Target: integron gene cassette protein from Bacteria, possibly one domain of it: MTSAEWVEHAYPLQQVVVRLQGTRHSDREAIIDQLETVLARLRAGDVKGSSHDDDFGYSFTVVDASPGPSFFDSPAGQE
Starting binder, a nanobody numbered sequentially along its chain: DVQLVESGGGLVQPGGSLRLSCAASESFSRRRLLAWYRQGPGEQRELVAVINGNRRTYYADSVKGRFTISRDNAKNMVYLLMSNLRPEDTAVYYCNRGFSGPWGQGTQVTVSS

Here is the predicted structure of the unmutated complex.
């Protein structure tokens, strides 16, 4: 499949970015637990949101029709 | 699987208060999310409030400042304190662990003069 043929077939993309954060003193499980809240919000239809207390928190965004670039194209594929 | 039973609904005047309760048949994991949802007549079920294991909360904009979610892991209970109620808060209220079924029967809240 050529790159142009694939783009015509599969674009625009649906993209969801989730960021979770804690401090060096945060329990890893507590940082991960924030993902459950993000999942509940995403399934309820939120397309963006965030919540934090100092540097412990989360953010997320949804782009329903992204023209790209794909997260897996170089160099944008790192996150 | 944990069974969740909602209670505490009723008829209340605008500006009034209610406290909903959610009882679990088994212990909650202290790290699992617990949430309240509601479904108005002819509407889809929507997320109202969330509390995670670290007691951090989220509220839908329509209820922020008026509703408070809390949990008592020792009693396997989740609560929703609703204050300054409005007619648009009329709905069947459900508790759940994050949009996962099965859903309970819910508890009806009706806000009307």
């Amino acid at each position: 499949m050529t790159s142009a043929e694939w783009v015509e077939h599969a674009y625009p993309l649906q993209q969801v970015v989730v960021r979770l954060q804690g401090t060096r003193h945060s329990d890893r499980e507590a940082i991960i637990d924030q993902l459950e809240t993000v999942l509940a919000r995403l399934r309820a239809g939120d397309v963006k949101g965030s919540s934090h207390d100092d540097d412990f928190g989360y953010s997320f965004t949804v782009v329903d029709a992204s023209p790209g670039p794909s997260f897996f194209d170089s160099p944008a594929g790192q996150e | 699987d944990v069974q969740l039973v909602e209670s505490g609904g009723g008829l209340v005047q605008p500006g009034g208060s209610l406290r909903l309760s959610c009882a679990a048949s088994e212990s909650f994991s202290r790290r699992r999310l617990l949430a309240w949802y509601r479904q108005g007549p002819g509407e889809q079920r929507e997320l109202v409030a969330v509390i995670n294991g670290n007691r951090r909360t989220y509220y839908a904009d329509s209820v922020k400042g008026r509703f408070t979610i809390s949990r008592d892991n020792a009693k396997n209970m989740v609560y929703l304190l609703m204050s300054n109620l409005r007619p648009e808060d009329t709905a069947v209220y459900y508790c759940n662990r994050g949009f996962s079924g099965p859903w309970g029967q819910g508890t009806q809240v009706t806000v009307s003069s």

All structures and binding effects described here were computed as predictions; none was measured.

## Mutant 1: N52→E, F99→N

This mutant combined a CDR2 change, N52→E, with a CDR3 change, F99→N. Predicted binding was stronger, and it became the template. The binder's N52 had only grazed the target's T37, whereas E52 packed against T37 and hydrogen-bonded to it. F99 had packed on the target's R43; N99 touched it lightly. Elsewhere, the binder's R56 gained hydrogen bonds to the target's Q34 and the backbone of F56, while V50 lost its packing on T37. The added polar contacts probably outweighed the lost packing, though the two changes were not separated.

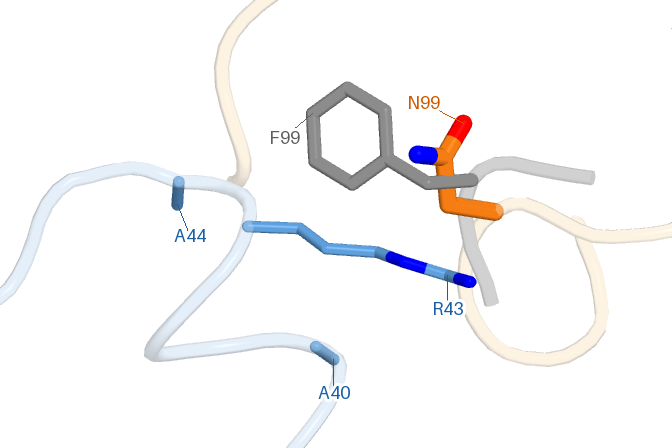
Close-up of F99→N, with the old side chain gray, the new one orange and the target's A40, R43 and A44 blue. These views use one predicted model apiece and draw its polar contacts as dashes; the description keeps to bonds found in a majority of the models.

## Mutant 2: N54→S, G98→V

N54→S in CDR2 was paired with G98→V in CDR3. Predicted binding was much weaker, so the template stayed as it was. In the template, the binder's N54 lightly touched the target's F56, and G98 did the same with A40 and R43. The mutant's complex could not be modelled with confidence, so its new contacts are unknown. Such slight contacts do not explain so large a drop.

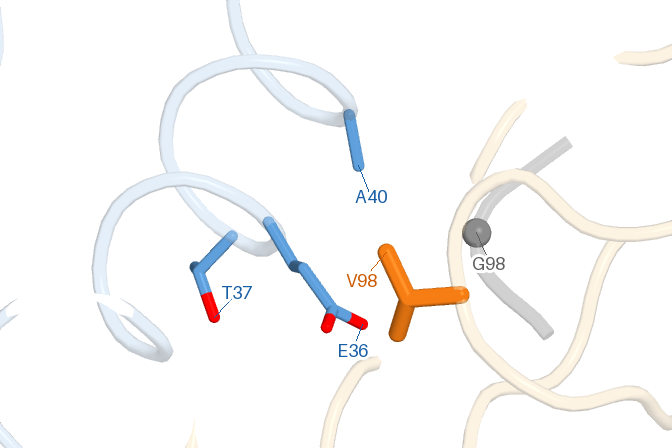
Close-up of G98→V beside the target's E36, T37 and A40.

## Mutant 3: R31→I, N99→F

R31→I in CDR1 came with N99→F, which restored the starting residue in CDR3. Predicted binding was weaker, and the template was kept. The binder's R31 had formed salt bridges with the target's D27 and D33, packed on E29 and hydrogen-bonded to E29's backbone. N99 had made only light contact with R43. No trustworthy pose emerged for the mutant. A likely contributor is that isoleucine, being uncharged, cannot form salt bridges with the two aspartates.

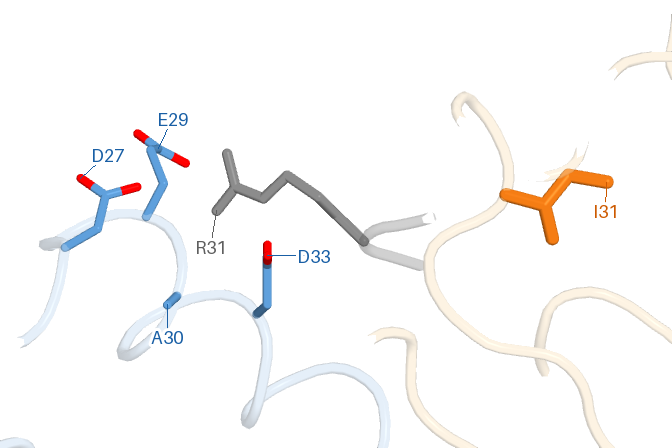
Close-up of R31→I laid onto the earlier design's pose, with the target's D27, E29, A30 and D33.

## Mutant 4: R31→Y, R56→N, Y58→K

Three changes were made together: R31→Y in CDR1, and R56→N and Y58→K in CDR2. The result was much weaker predicted binding, and the template did not change. Besides R31's salt bridges to the target's D27 and D33, the template had the binder's R56 hydrogen-bonded to Q34 and to the backbones of S51 and F56. The binder's Y58 packed on R41 and hydrogen-bonded to D46. The mutant's own contacts could not be placed reliably. The changes removed two arginine charges and one aromatic ring, a plausible cause of the drop, but no single change can be blamed.

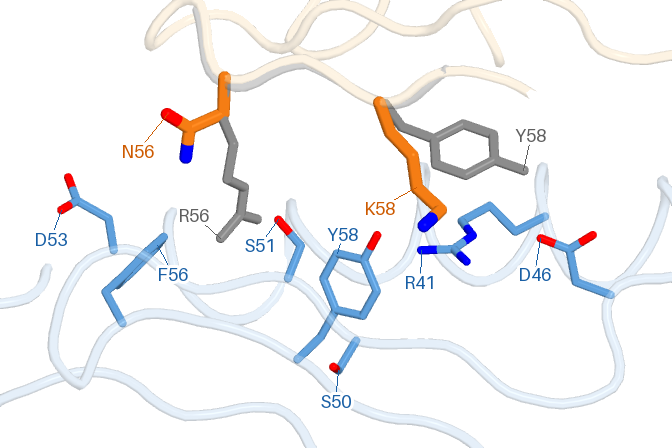
Close-up of R56→N and Y58→K laid onto the earlier design's pose, with target residues including R41, D46, S51 and F56.

## Mutant 5: G53→A, G98→V

G53→A in CDR2 joined G98→V, the CDR3 change already seen beside N54→S. This time predicted binding was stronger, and the mutant became the template. A53 made light contact with the target's D33, where G53 had made no steady contact. V98 lightly touched E36 and A40. The binder's R56 gained a salt bridge with D53 and a hydrogen bond to S51, while R31 lost its salt bridges with D27 and D33. The new charge pairing at R56 may have compensated for those losses. The result also shows that G98→V was tolerable in the right company.

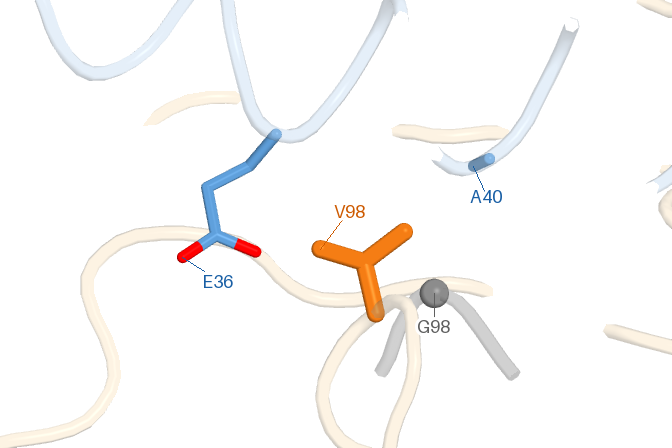
Close-up of G98→V with the target's E36 and A40.

## Mutant 6: R32→K, Y58→D

R32→K in CDR1 was combined with Y58→D in CDR2. Predicted binding was much weaker, leaving the template in place. The binder's R32 had packed on the target's D33 and formed a salt bridge with it; Y58 had packed on R41. The mutant's pose was too uncertain to read. Lysine keeps the positive charge, so the loss of the aromatic ring at 58 may have mattered more, but the pair does not settle this.

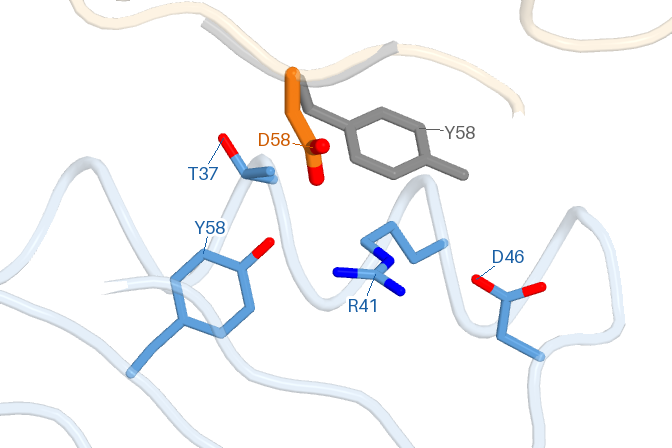
Close-up of Y58→D laid onto the earlier design's pose, with the target's T37, R41, D46 and Y58.

## Mutant 7: L33→N, N99→R

L33→N in CDR1 and N99→R in CDR3 were tried together, and predicted binding became much weaker. The template was retained. There, the binder's L33 packed on the target's D33 and E36. N99 hydrogen-bonded to E36, including its backbone, and to the backbone of A40, while packing on L39 and A40. No dependable pose was obtained for the mutant. Arginine is much larger than asparagine and probably could not take over its compact set of contacts.

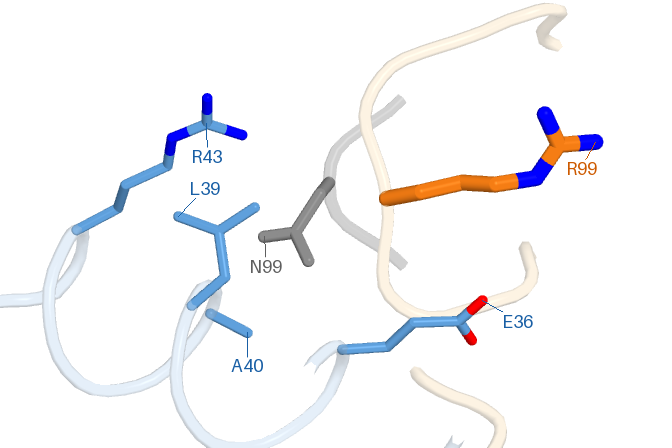
Close-up of N99→R with the target's E36, L39, A40 and R43.

## Mutant 8: L33→R, Y58→E

L33→R in CDR1 accompanied Y58→E in CDR2. Predicted binding was again much weaker, and the template stood. The binder's L33 had packed on the target's D33 and E36, and Y58 on R41. The mutant's arrangement was not modelled confidently. R33 would carry a charge opposite to D33 and E36, yet the pair still failed to help. A long, charged side chain may simply suit this position poorly.

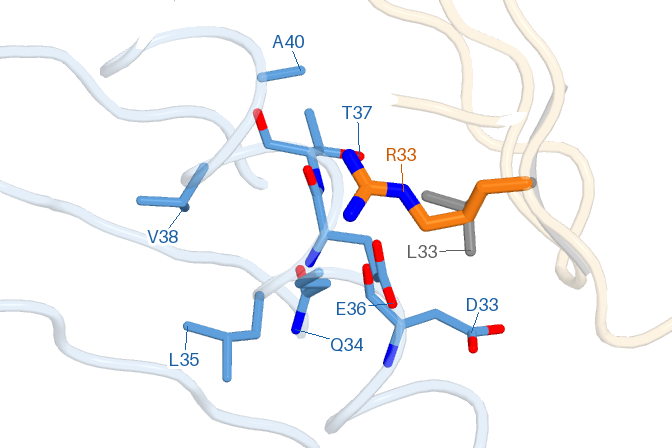
Close-up of L33→R laid onto the earlier design's pose, with target residues including D33, E36 and T37.

## Mutant 9: L33→N, V98→T

Here L33→N in CDR1 was paired with V98→T in CDR3. Predicted binding was much weaker, and the template remained. This pose could be read: N33 hydrogen-bonded to the target's E36 and T37, replacing L33's packing on D33 and E36. T98 kept V98's light contacts with E36 and A40. However, the binder's R56 lost its salt bridge with D53 and its packing on F56, and N99 lost its hydrogen bond to E36's side chain. The new polar contacts probably did not repay those losses.

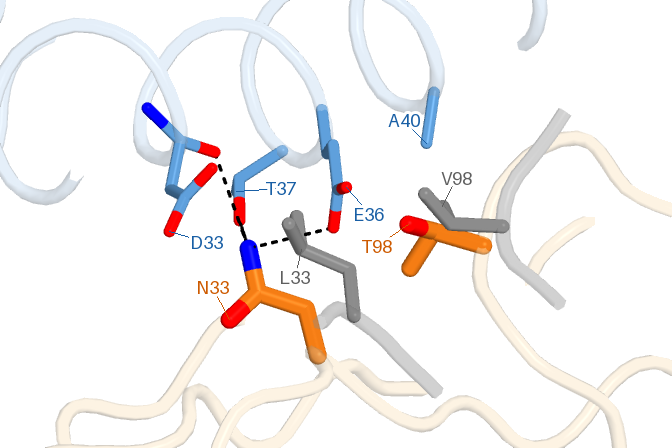
Close-up of L33→N and V98→T with the target's D33, E36, T37 and A40.

## Mutant 10: F28→L, L33→V, R55→G

F28→L and L33→V in CDR1 were joined by R55→G in CDR2. Predicted binding was stronger, and this mutant became the template. V33 kept L33's packing on the target's D33 and E36. Positions 28 and 55 had no steady target contact before or after. Elsewhere, the binder's V50 packed on T37 and E52 on Q34. That extra packing may have helped, but the contacts do not show which change brought it.

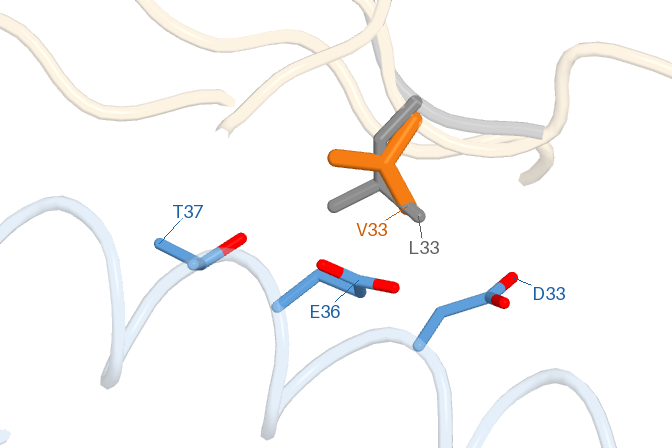
Close-up of L33→V with the target's D33, E36 and T37.

## Mutant 11: N54→S, R56→S, N99→Y

N54→S and R56→S in CDR2 were combined with N99→Y in CDR3. Predicted binding was much weaker, so the template was not replaced. The binder's R56 had bonded to the target's Q34 and S51 and formed a salt bridge with D53; S56 only brushed F56. Y99 packed on R43 but lost N99's hydrogen bonds to E36 and A40. S54 kept a light touch on F56. The lost polar and charged contacts are the likeliest reason, shared between positions 56 and 99.

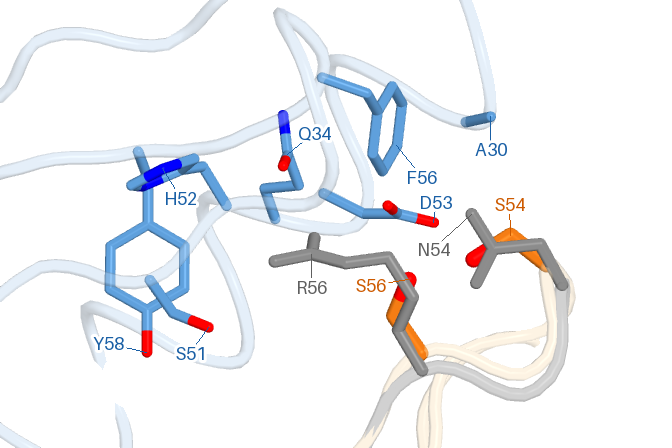
Close-up of R56→S and N54→S, with target residues including Q34, S51, D53 and F56.

## Mutant 12: V33→R, N99→G

V33→R in CDR1 came with N99→G in CDR3. Predicted binding was much weaker, and the template held. The binder's V33 had packed on the target's D33 and E36, while N99 had bonded to E36 and to A40's backbone. The mutant's contacts could not be assigned with confidence. Glycine has no side chain with which to replace those N99 bonds, a probable part of the cost.

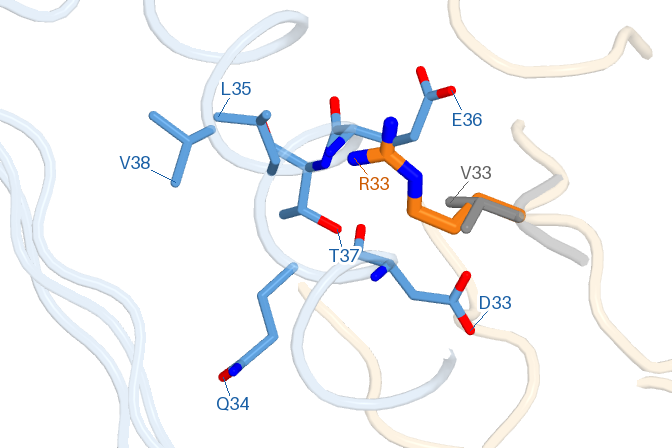
Close-up of V33→R laid onto the earlier design's pose, with target residues including D33, E36 and T37.

## Mutant 13: R32→H, Y58→G

R32→H in CDR1 and Y58→G in CDR2 together gave much weaker predicted binding. The template was unchanged. In it, the binder's R32 formed salt bridges with the target's D27 and D33 and packed on E29 and D33; Y58 packed on R41. The model gave no reliable pose for the mutant. Glycine removed the aromatic ring entirely, and histidine is usually less charged than arginine, so both contacts were probably compromised.

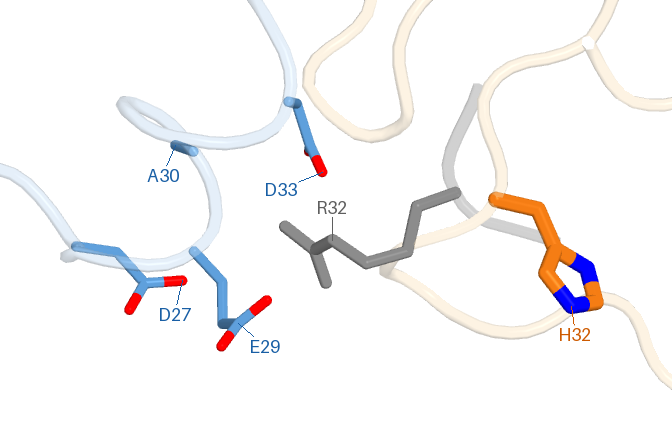
Close-up of R32→H laid onto the earlier design's pose, with the target's D27, E29, A30 and D33.

## Mutant 14: R32→N, E52→R, N99→H

R32→N in CDR1, E52→R in CDR2 and N99→H in CDR3 were made at once. Predicted binding was much weaker, and the template carried on. It had relied on R32's salt bridges with the target's D27 and D33, E52's hydrogen bond to T37 and packing on Q34, and N99's bonds to E36 and A40. The mutant's pose was unresolved. Asparagine at 32 cannot supply the positive charge for those salt bridges, which probably contributed, but all three contact sites were disturbed.

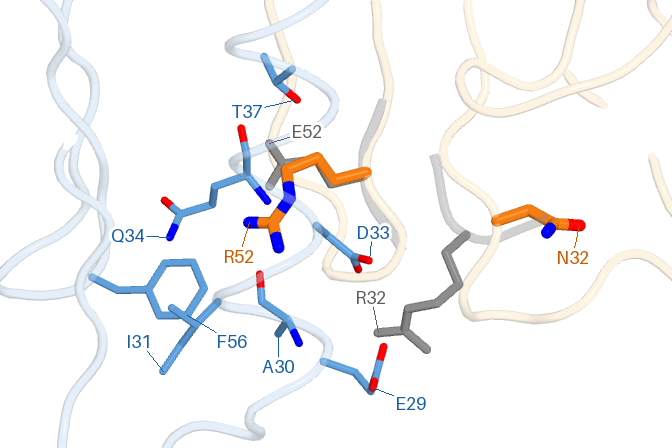
Close-up of E52→R and R32→N laid onto the earlier design's pose, with target residues including E29, D33, Q34 and T37.

## Mutant 15: R32→K, V33→I, A53→G

Two CDR1 changes, R32→K and V33→I, were combined with A53→G in CDR2. Predicted binding was weaker, and the template was kept. K32 made no steady target contact, although the binder's R31 took up salt bridges with the target's E29 and D33. I33 only lightly touched D33, E36 and T37, and G53 lost A53's slight contact with D33. Positive charge alone was apparently not enough at position 32, though the other changes may also have contributed.

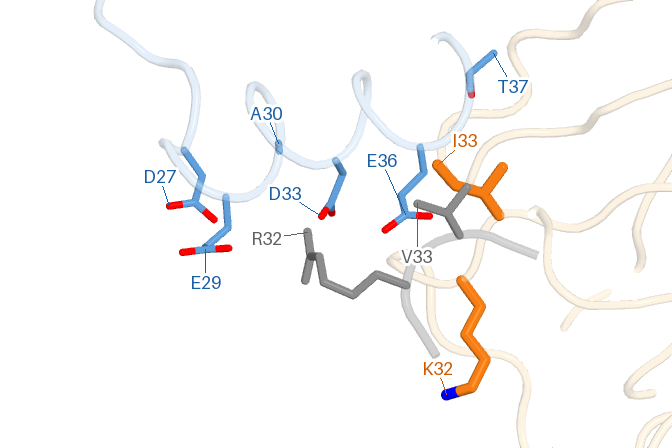
Close-up of V33→I and R32→K, with target residues including D27, E29, D33 and E36.

## Mutant 16: R32→I, Y58→F

R32→I in CDR1 was paired with Y58→F in CDR2. Predicted binding was much weaker, so the template stayed. F58 still packed on the target's R41, as Y58 had. I32, by contrast, made no steady contact, and although the binder's R31 formed a salt bridge with D33, none with D27 was regained. The uncharged residue at 32 is therefore the likelier problem, but losing tyrosine's hydroxyl cannot be excluded.

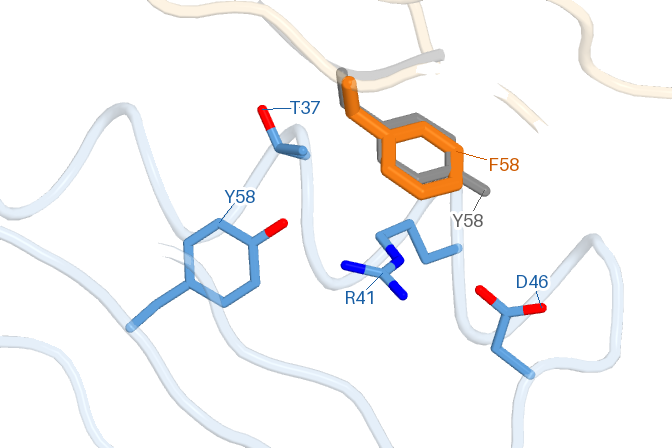
Close-up of Y58→F with the target's T37, R41, D46 and Y58.

## Mutant 17: R56→H, V98→G

R56→H in CDR2 and V98→G in CDR3 gave much weaker predicted binding, and the template was retained. H56 merely grazed the target's D53, replacing R56's salt bridge with D53, hydrogen bonds to Q34 and S51, and packing on F56. G98 touched E36 only lightly, and N99 lost its hydrogen bonds to E36 and A40. Histidine's shorter, less charged side chain probably could not replace arginine here.

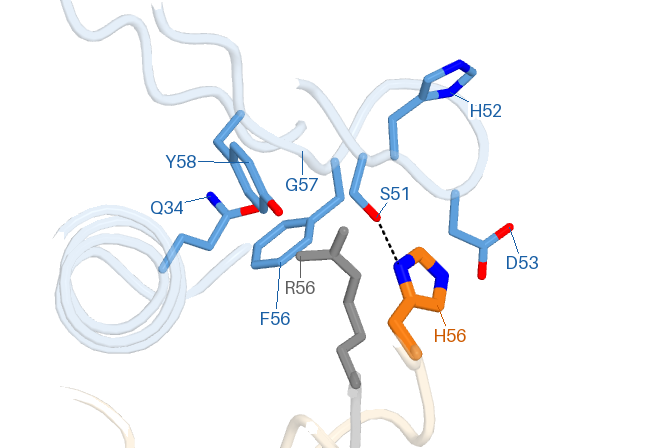
Close-up of R56→H, with target residues including Q34, S51, D53 and F56.

## Mutant 18: R56→W, V98→K

R56→W in CDR2 was combined with V98→K in CDR3. Predicted binding was much weaker, and the template was not displaced. The binder's R56 had carried the bonds to the target's Q34, S51 and D53, while V98 had packed on E36. No confident arrangement was found for W56 or K98. Tryptophan is large but uncharged, so it cannot restore the salt bridge with D53, a likely share of the loss.

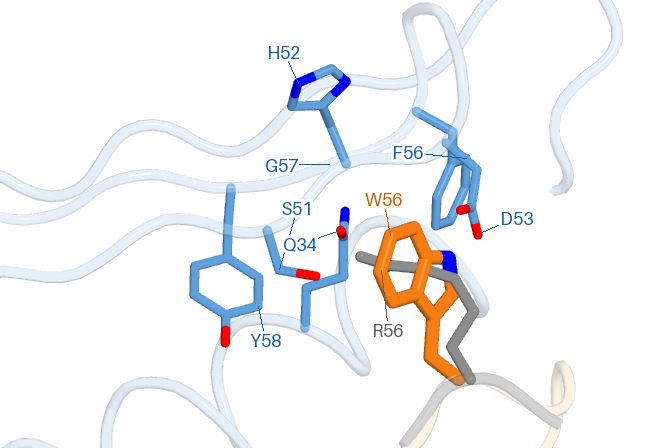
Close-up of R56→W laid onto the earlier design's pose, with target residues including Q34, S51, D53 and F56.

## Final design

The best design was mutant 10, which also carried the changes from mutants 1 and 5. Its predicted binding was much stronger than that of the starting design.

Final binder: DVQLVESGGGLVQPGGSLRLSCAASESLSRRRVLAWYRQGPGEQRELVAVIEANGRTYYADSVKGRFTISRDNAKNMVYLLMSNLRPEDTAVYYCNRVNSGPWGQGTQVTVSS

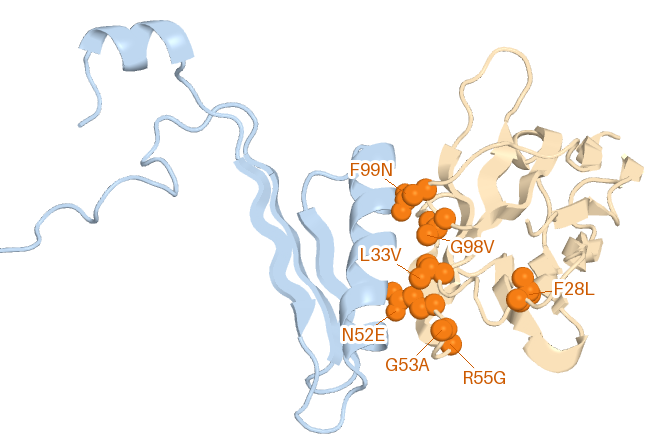
The whole final complex, with the target pale blue, the binder pale orange, and the side chains that differ from the start shown as orange spheres.

## What this target wants from a binder

The predictions favor arginine at 32 and 56. R32 pairs with the target's D27 and D33; R56 pairs with D53 and bonds to Q34 and S51. Every replacement tried at either position came with weaker predicted binding, even lysine at 32, though always alongside other changes.

At 99, they favor asparagine, small and polar, bonding to E36 and A40. Larger side chains and glycine all appeared in weaker mutants. At 33, a compact hydrophobic residue is favored: leucine and valine served well, while asparagine and arginine are best avoided. Isoleucine remains uncertain.

An aromatic residue at 58 suits the target's R41. Tyrosine is the safest choice, since phenylalanine kept the packing but was tested only beside a change at 32. Glutamate at 52, alanine at 53 and valine at 98 belong to the best design, but none was isolated. V50 and L47, which pack on T37 and A40, were never varied.

The broad advice is to match the target's acidic patches with arginine, keep 33 compact and greasy, and avoid trading the polar contacts at 56 and 99 for bulk.